The binder covered a helical surface of a histidine kinase from unclassified Caldilineaceae, where exposed hydrophobic side chains lay among acidic and basic ones. All structures and binding effects described here were predicted by computation, and none was measured.

The target sequence, possibly a single domain, was: MDRDQLIARKERVQREILLLQRQISSANMNPAGNSAKRQKKQIRGLEAKLERLMAEEGDLRIQIDKAPVEED

The starting nanobody was: QVQLQESGGGLVQAGGSLRLSCAASGTILNLISMGWYRQAPGKEREFVAAISISGRTGYADSVKGRFTISRDNAKNTVYLQMNSLKPEDTAVYYCAVSFLFLGLGRSYRYWGQGTQVTVSS

Co-folded model of the target and the binder:
């Protein structure tokens, strides 16, 4: 995968992170419509996914930084 | 604000070793990666090594096998162990940290001021 493809993939991951952060915020602002137990389980699942996406972004950053720019 | 403090640079004979440290202070939310970059006189800044939040490491080909990056999560500190140093490793070494600001969906990179490493033949 070349450097431009890595950057494009990182940008897609960043957009997914933004959408997921909005979902977590929305879930936290829904106090009375759901049971507290169900809400906590939903939020924990969203946070686990956020952690995985942040790890993917970090790995992509390393790959992008390692890809030569000056030598091309 | 995030502040980065590099230490451990200096003058060393070829074949020698140095250990660089970079401590991050301030509010560090959603850390993504920490790494080291270097710039020799008259050259562009280049990637040396980085470690991601997942623990994955990456190295420039020129340092692979000689340099080892590690992280102490409790202290928000990254280390670069540099062994078998060569004169071509002479440069200013910069620490960088990338992290995500909540609500923006984008990561940001902060740079240290740099520490000089000089390897004499």
């Amino acid at each position: 995968m070349d450097r431009d493809q890595l950057i494009a993939r990182k940008e897609r991951v960043q957009r997914e992170i933004l959408l997921l952060q909005r979902q977590i915020s929305s879930a936290n602002m829904n106090p009375a419509g759901n049971s507290a137990k169900r809400q906590k389980k939903q939020i924990r699942g969203l946070e686990a996914k956020l952690e995985r996406l942040m790890a993917e972004e970090g790995d992509l950053r390393i790959q992008i930084d390692k890809a030569p720019v000056e030598e091309d | 604000q995030v502040q980065l403090q590099e230490s451990g640079g200096g003058l060393v004979q070829a074949g020698g070793s140095l250990r660089l440290s970079c401590a991050a202070s301030g509010t560090i939310l959603n850390l993504i990666s920490m790494g080291w970059y270097r710039q020799a006189p008259g050259k562009e800044r280049e990637f040396v090594a980085a470690i991601s939040i997942s623990g994955r490491t990456g190295y420039a080909d020129s340092v692979k096998g000689r340099f080892t990056i590690s992280r102490d999560n409790a202290k928000n500190t990254v280390y670069l162990q540099m062994n078998s140093l060569k004169p071509e490793d002479t440069a200013v070494y910069y620490c960088a940290v990338s992290f995500l600001f909540l609500g923006l969906g984008r990561s940001y990179r902060y740079w240290g001021q740099g520490t000089q490493v000089t390897v004499s033949s």

Numbering runs sequentially along each chain, without an antibody scheme. Every change was made in the binder, and each mutant was compared with the template, meaning the best design up to that point.

The first mutant combined isoleucine 51 to valine, leucine 100 to aspartate and glycine 105 to serine, and it ranked lower. It could not be placed confidently on the target. The binder's Ile51 and Gly105 had only grazed the surface, but its Leu100 in CDR3 had rested against target Ile17 and Met54. Putting a charge on that hydrophobic patch was the likeliest problem.

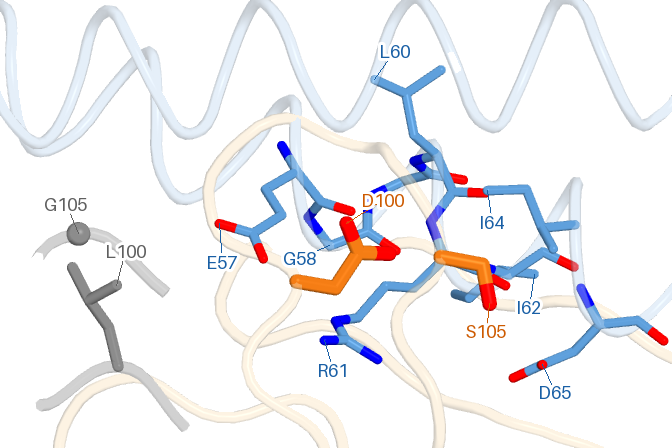
Leucine 100 to aspartate and glycine 105 to serine on the template's pose, with old side chains gray, new ones orange and target residues, including Glu57, Arg61 and Asp65, blue. The close-ups each come from a single predicted structure, whose polar contacts are dashed; the text follows the consensus of the predictions, so the two can differ.

With alanine 50 to serine, arginine 56 to lysine and glycine 105 to serine, predicted binding was reduced, and no reliable pose emerged. In CDR2, Ala50 had touched target Ile62, and Arg56 had formed a salt bridge with target Asp59. Serine may have suited the isoleucine poorly, or lysine may have reached the aspartate less well.

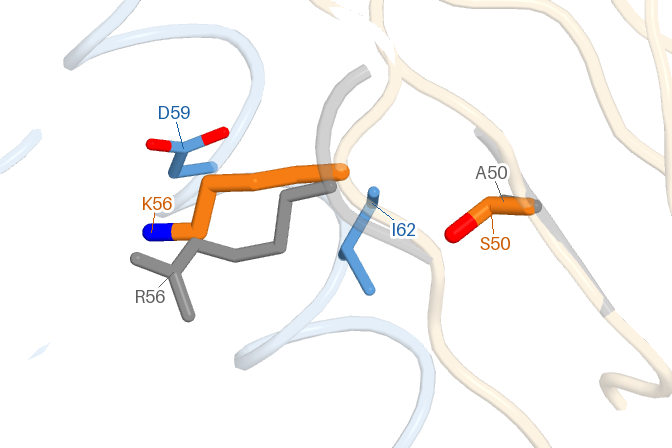
Arginine 56 to lysine and alanine 50 to serine on the template's pose, beside target Asp59 and Ile62.

Serine 52 to threonine, alone, was expected to hurt and left the pose uncertain. This CDR2 serine had sat against target Gly58 and hydrogen-bonded to target Asp59. Threonine retains the hydroxyl, so its extra methyl group probably crowded a close fit against the helix.

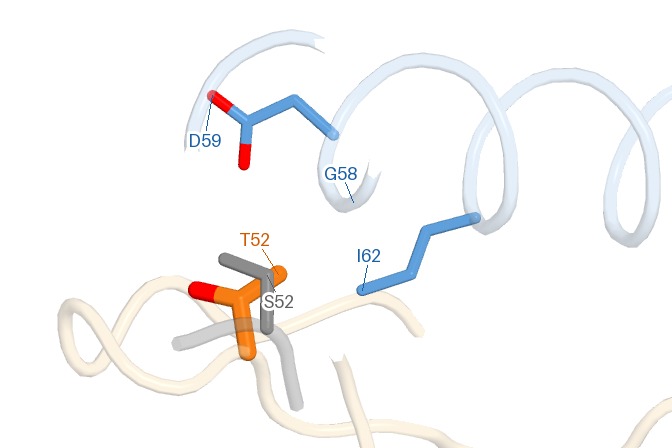
Serine 52 to threonine, with target Gly58, Asp59 and Ile62.

Pairing isoleucine 32 to proline with leucine 104 to methionine also ranked lower, without a dependable pose. The binder's Ile32 had leaned on target Glu57, while its Leu104 had only brushed target Leu18. Proline restricts the backbone and may have distorted CDR1.

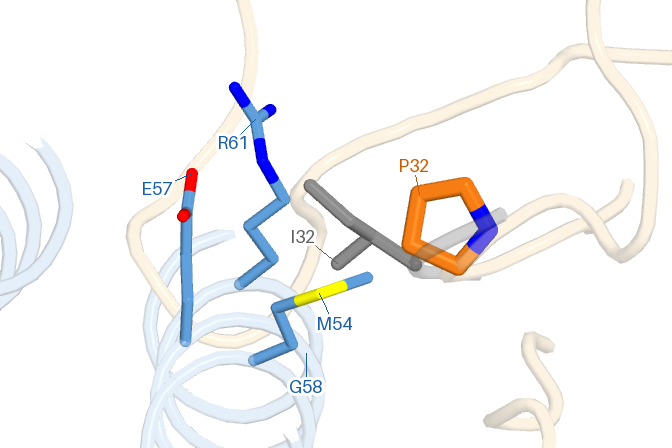
Isoleucine 32 to proline on the template's pose, near target Met54, Glu57 and Arg61.

Asparagine 30 to arginine was predicted to boost binding, and this mutant became the template. Both side chains lay against target Met54, and the binder's Leu100 gained a contact with target Gln21. A long, positive side chain in CDR1 may have suited this acidic helix, but no new salt bridge appeared to explain the gain.

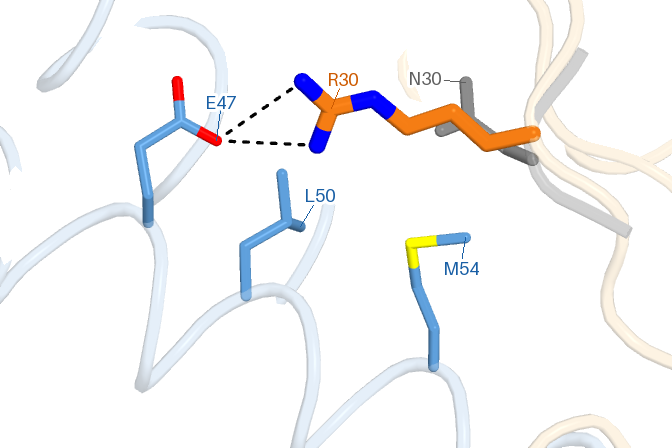
Asparagine 30 to arginine, with target Glu47, Leu50 and Met54.

Predicted binding improved with glycine 58 to tyrosine, serine 98 to aspartate and glycine 103 to arginine, and all three were carried forward. Where the CDR2 glycine had hardly reached the target, tyrosine spread over target Asp59, Ile62 and Gln63 and hydrogen-bonded to the aspartate. In CDR3, Asp98 replaced a hydrogen bond to target Arg61 with a salt bridge, while Arg103 stayed peripheral. Both the added packing and the charge pairing plausibly contributed.

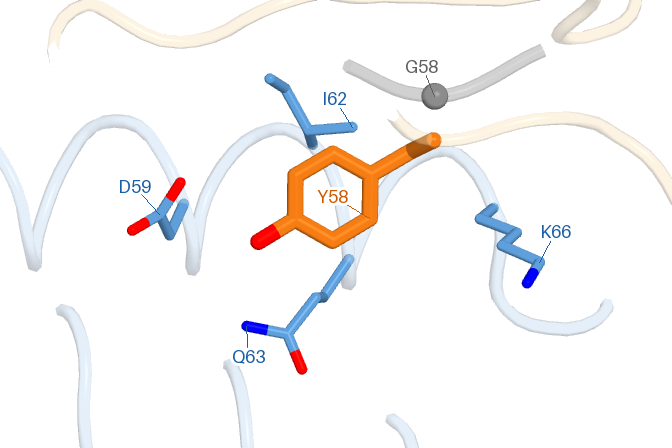
Glycine 58 to tyrosine in the binder, with target Asp59, Ile62, Gln63 and Lys66.

A mutant carrying isoleucine 32 to glutamine, isoleucine 53 to methionine and tyrosine 58 to asparagine ranked far lower and had no trustworthy pose. The two isoleucines had together covered target Met54, Ala55, Glu57 and Gly58. Reshaping that packing while also removing the tyrosine ring may have weakened too much of the interface at once.

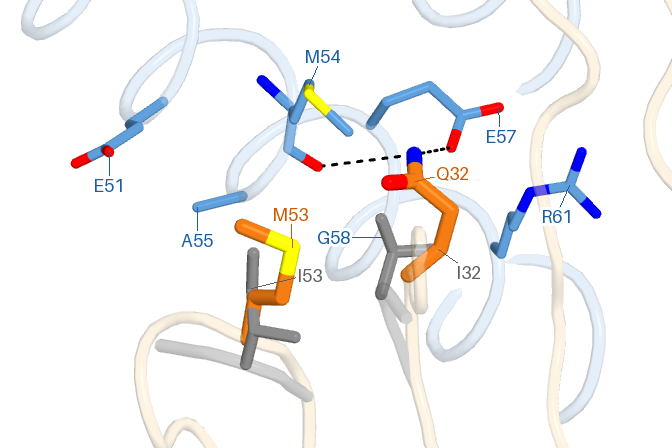
Isoleucine 32 to glutamine and isoleucine 53 to methionine, near target Met54, Ala55 and Glu57.

Leucine 100 to glutamate was predicted to diminish binding. The glutamate still touched target Met54 and gained a hydrogen bond to target Gln21, but gave up target Ile17. The binder's Ile32 and Ile53 also lost their hold on Met54. As a lone change, it was good evidence that this patch preferred a hydrophobic partner to an acid.

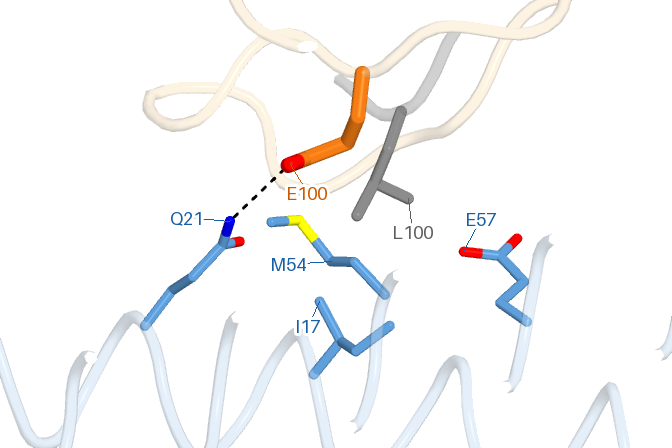
Leucine 100 to glutamate, with target Ile17, Gln21, Met54 and Glu57.

Together, tyrosine 58 to phenylalanine, leucine 100 to phenylalanine and arginine 109 to lysine left predicted binding essentially unchanged, so the template stayed. The binder's Phe58 kept the tyrosine's packing without its hydrogen bond. Its Phe100 still covered target Ile17 and Met54 and also reached Glu57, while its Lys109 preserved a salt bridge to target Asp65. Each replacement apparently retained the chemistry that mattered.

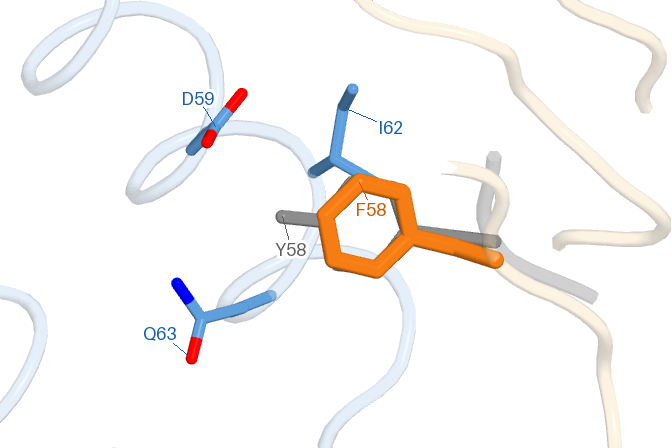
Tyrosine 58 to phenylalanine, with target Asp59, Ile62 and Gln63.

Leucine 104 to asparagine with serine 107 to isoleucine was expected to help, and the pair entered the template. Binder position 104 remained at the fringe, near target Leu18. Position 107 traded a hydrogen bond to target Glu57 for packing against it, and the binder's Leu100 extended to target Leu50. Closer CDR3 packing was a plausible cause, although neither change was tried alone.

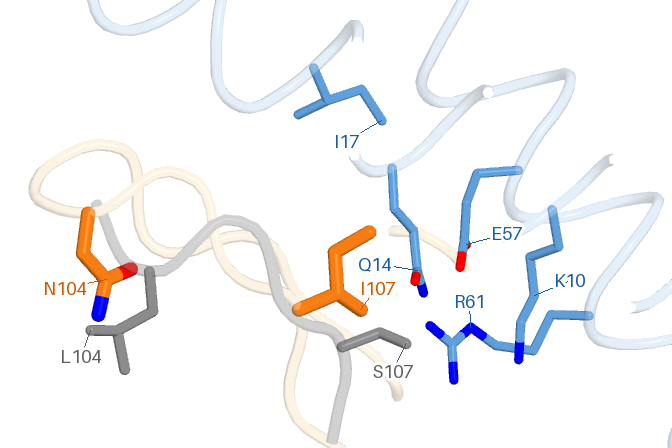
Serine 107 to isoleucine and leucine 104 to asparagine, with target Gln14, Ile17, Glu57 and Arg61.

Predicted binding was sharply reduced by isoleucine 51 to methionine, isoleucine 53 to threonine and serine 54 to aspartate. The binder's Met51 stayed marginal, and its smaller Thr53 kept target Ala55 but lost target Met54. Its Ser54 had hydrogen-bonded to target Asp59, where the new aspartate set two negative charges side by side. Repulsion and lost packing probably both played a part.

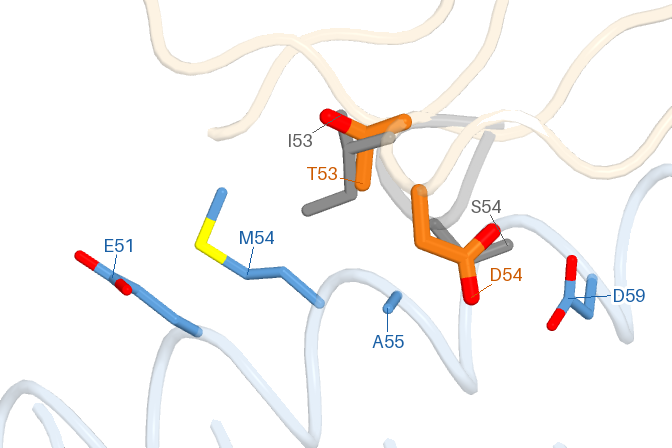
Isoleucine 53 to threonine and serine 54 to aspartate, with target Met54, Ala55 and Asp59.

Tyrosine 58 to leucine ranked about level with the template and was not kept. Leucine lost target Asp59 but held Ile62 and Gln63 and reached Lys66, while the binder's Arg56 settled against Asp59 and Ile62. This suggested that hydrophobic bulk could suffice here, without a ring or hydroxyl.

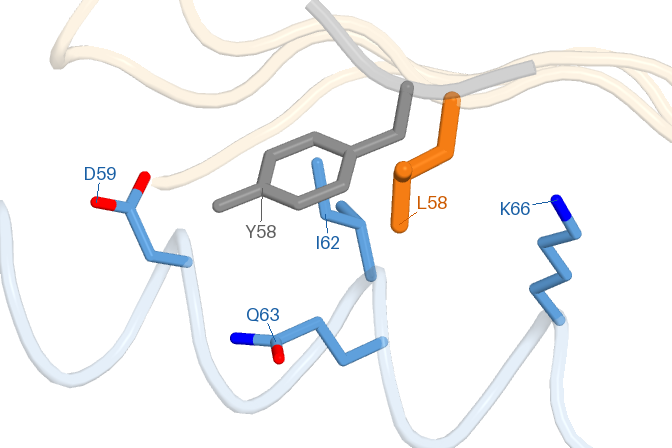
Tyrosine 58 to leucine, with target Asp59, Ile62, Gln63 and Lys66.

The combination of isoleucine 32 to valine, isoleucine 53 to leucine and tyrosine 59 to glutamate ranked higher and became the template. The contacts did not show why. The binder's Val32 still met target Met54, its Leu53 still met Met54 and Ala55, and its Glu59 kept a backbone hydrogen bond to target Lys66. A subtly better fit or attraction to that lysine was possible.

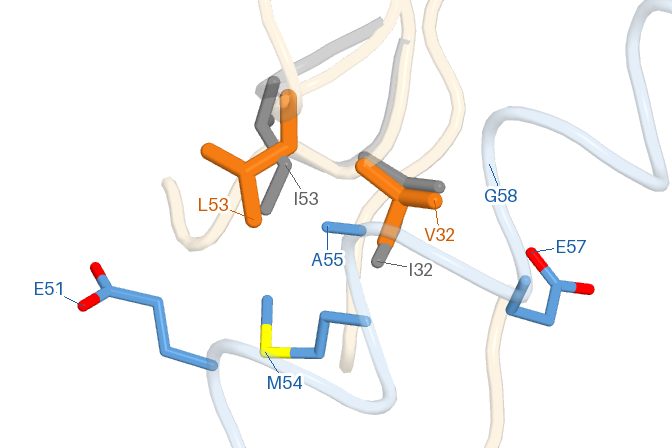
Isoleucine 53 to leucine and isoleucine 32 to valine, with target Met54, Ala55 and Glu57.

Serine 33 to arginine plus tyrosine 58 to alanine was expected to hurt badly. The CDR1 arginine kept the serine's contact with target Ile62, added Arg61 and formed a salt bridge with target Asp65. However, the binder's Ala58 touched only target Lys66, and its Phe47 lost target Ile62. The salt bridge seemingly could not offset the missing bulk, though the arginine itself may have crowded the site.

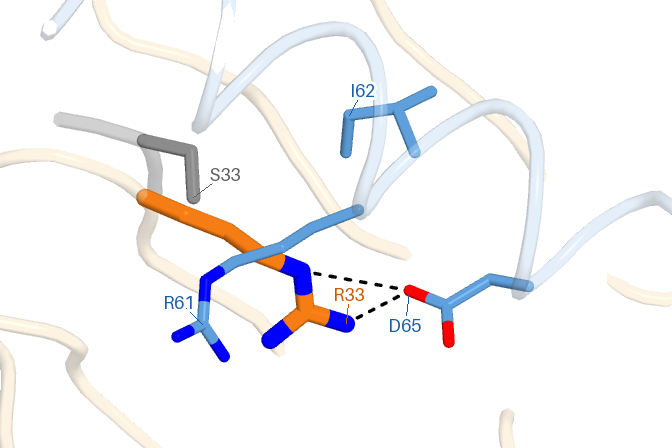
Serine 33 to arginine, with target Arg61, Ile62 and Asp65.

Leucine 53 to isoleucine, glycine 105 to aspartate and arginine 109 to asparagine were together predicted to diminish binding greatly, and no convincing pose remained. Isoleucine 53 had served in earlier templates, making the other changes more suspect. The binder's Asn109 could not form the salt bridge to target Asp65, and its Asp105 put a charge where glycine had skimmed target Ile17 and Leu18.

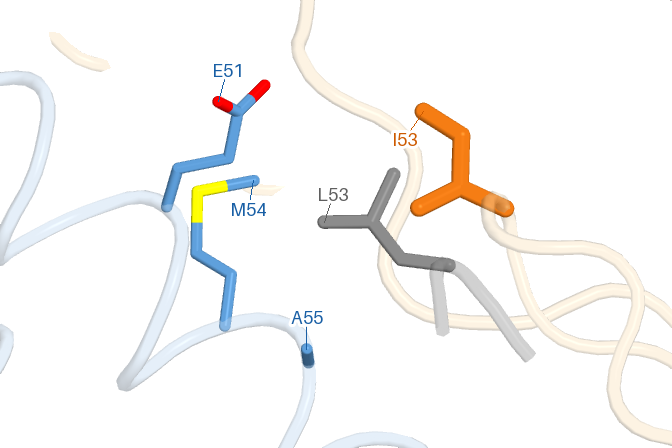
Leucine 53 to isoleucine on the template's pose, near target Glu51, Met54 and Ala55.

With serine 52 to tyrosine, tyrosine 58 to phenylalanine and isoleucine 107 to serine, the design ranked much lower. The pose shifted, and the binder's Tyr52 lay on target Met54 and Glu57, away from the serine's partners Gly58 and Asp59. Its Phe58 lost target Gln63, and its Ser107 left Glu57 to hydrogen-bond with target Gln14. Both of those residues had been accommodated before, so the bulky Tyr52 probably forced the move.

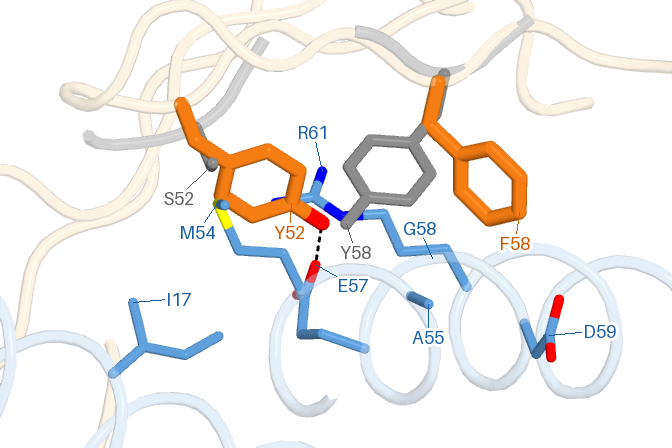
Serine 52 to tyrosine and tyrosine 58 to phenylalanine, with the old binder laid onto the new pose beside target Met54, Glu57 and Asp59.

The best design overall ranked far higher than the start and had a confidently predicted interface. It carried Arg30, Val32, Leu53, Tyr58, Glu59, Asp98, Arg103, Asn104 and Ile107.

Its sequence was: QVQLQESGGGLVQAGGSLRLSCAASGTILRLVSMGWYRQAPGKEREFVAAISLSGRTYEADSVKGRFTISRDNAKNTVYLQMNSLKPEDTAVYYCAVDFLFLRNGRIYRYWGQGTQVTVSS

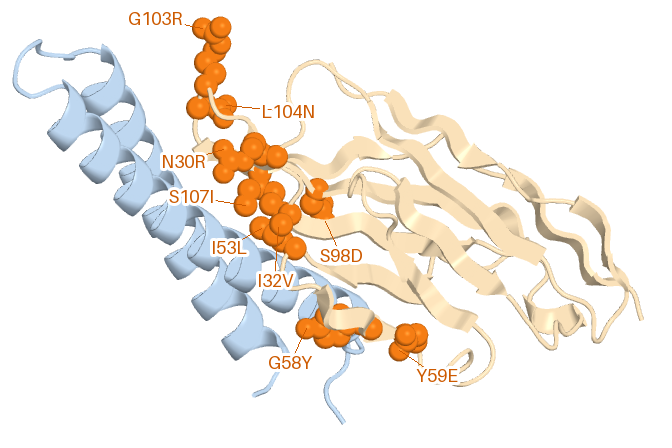
The whole final complex, with the target pale blue, the binder pale orange and side chains that differ from the start as orange spheres.

Overall, the predictions favored covering two hydrophobic areas of the target. The one around Ile17, Leu50 and Met54 took leucine or phenylalanine at binder position 100, with valine and leucine at 32 and 53 and arginine at 30. The one around target Ile62 took a sizeable side chain at binder position 58, such as tyrosine or leucine, alongside framework Phe47.

The target's charges were best met by complementary partners. Target Asp59 paired with small serines at binder positions 52 and 54, and target Arg61 with aspartate at 98. Target Asp65 paired with framework Tyr37 and a positive residue at 109, while target Glu57 accepted isoleucine at 107.

The predictions argued most directly against an acid at binder position 100 or extra bulk at 52. On the weaker evidence of combined changes, they also disfavored an acid at 54, proline at 32, small or polar replacements at 53 and 58, and losing the charge at 109.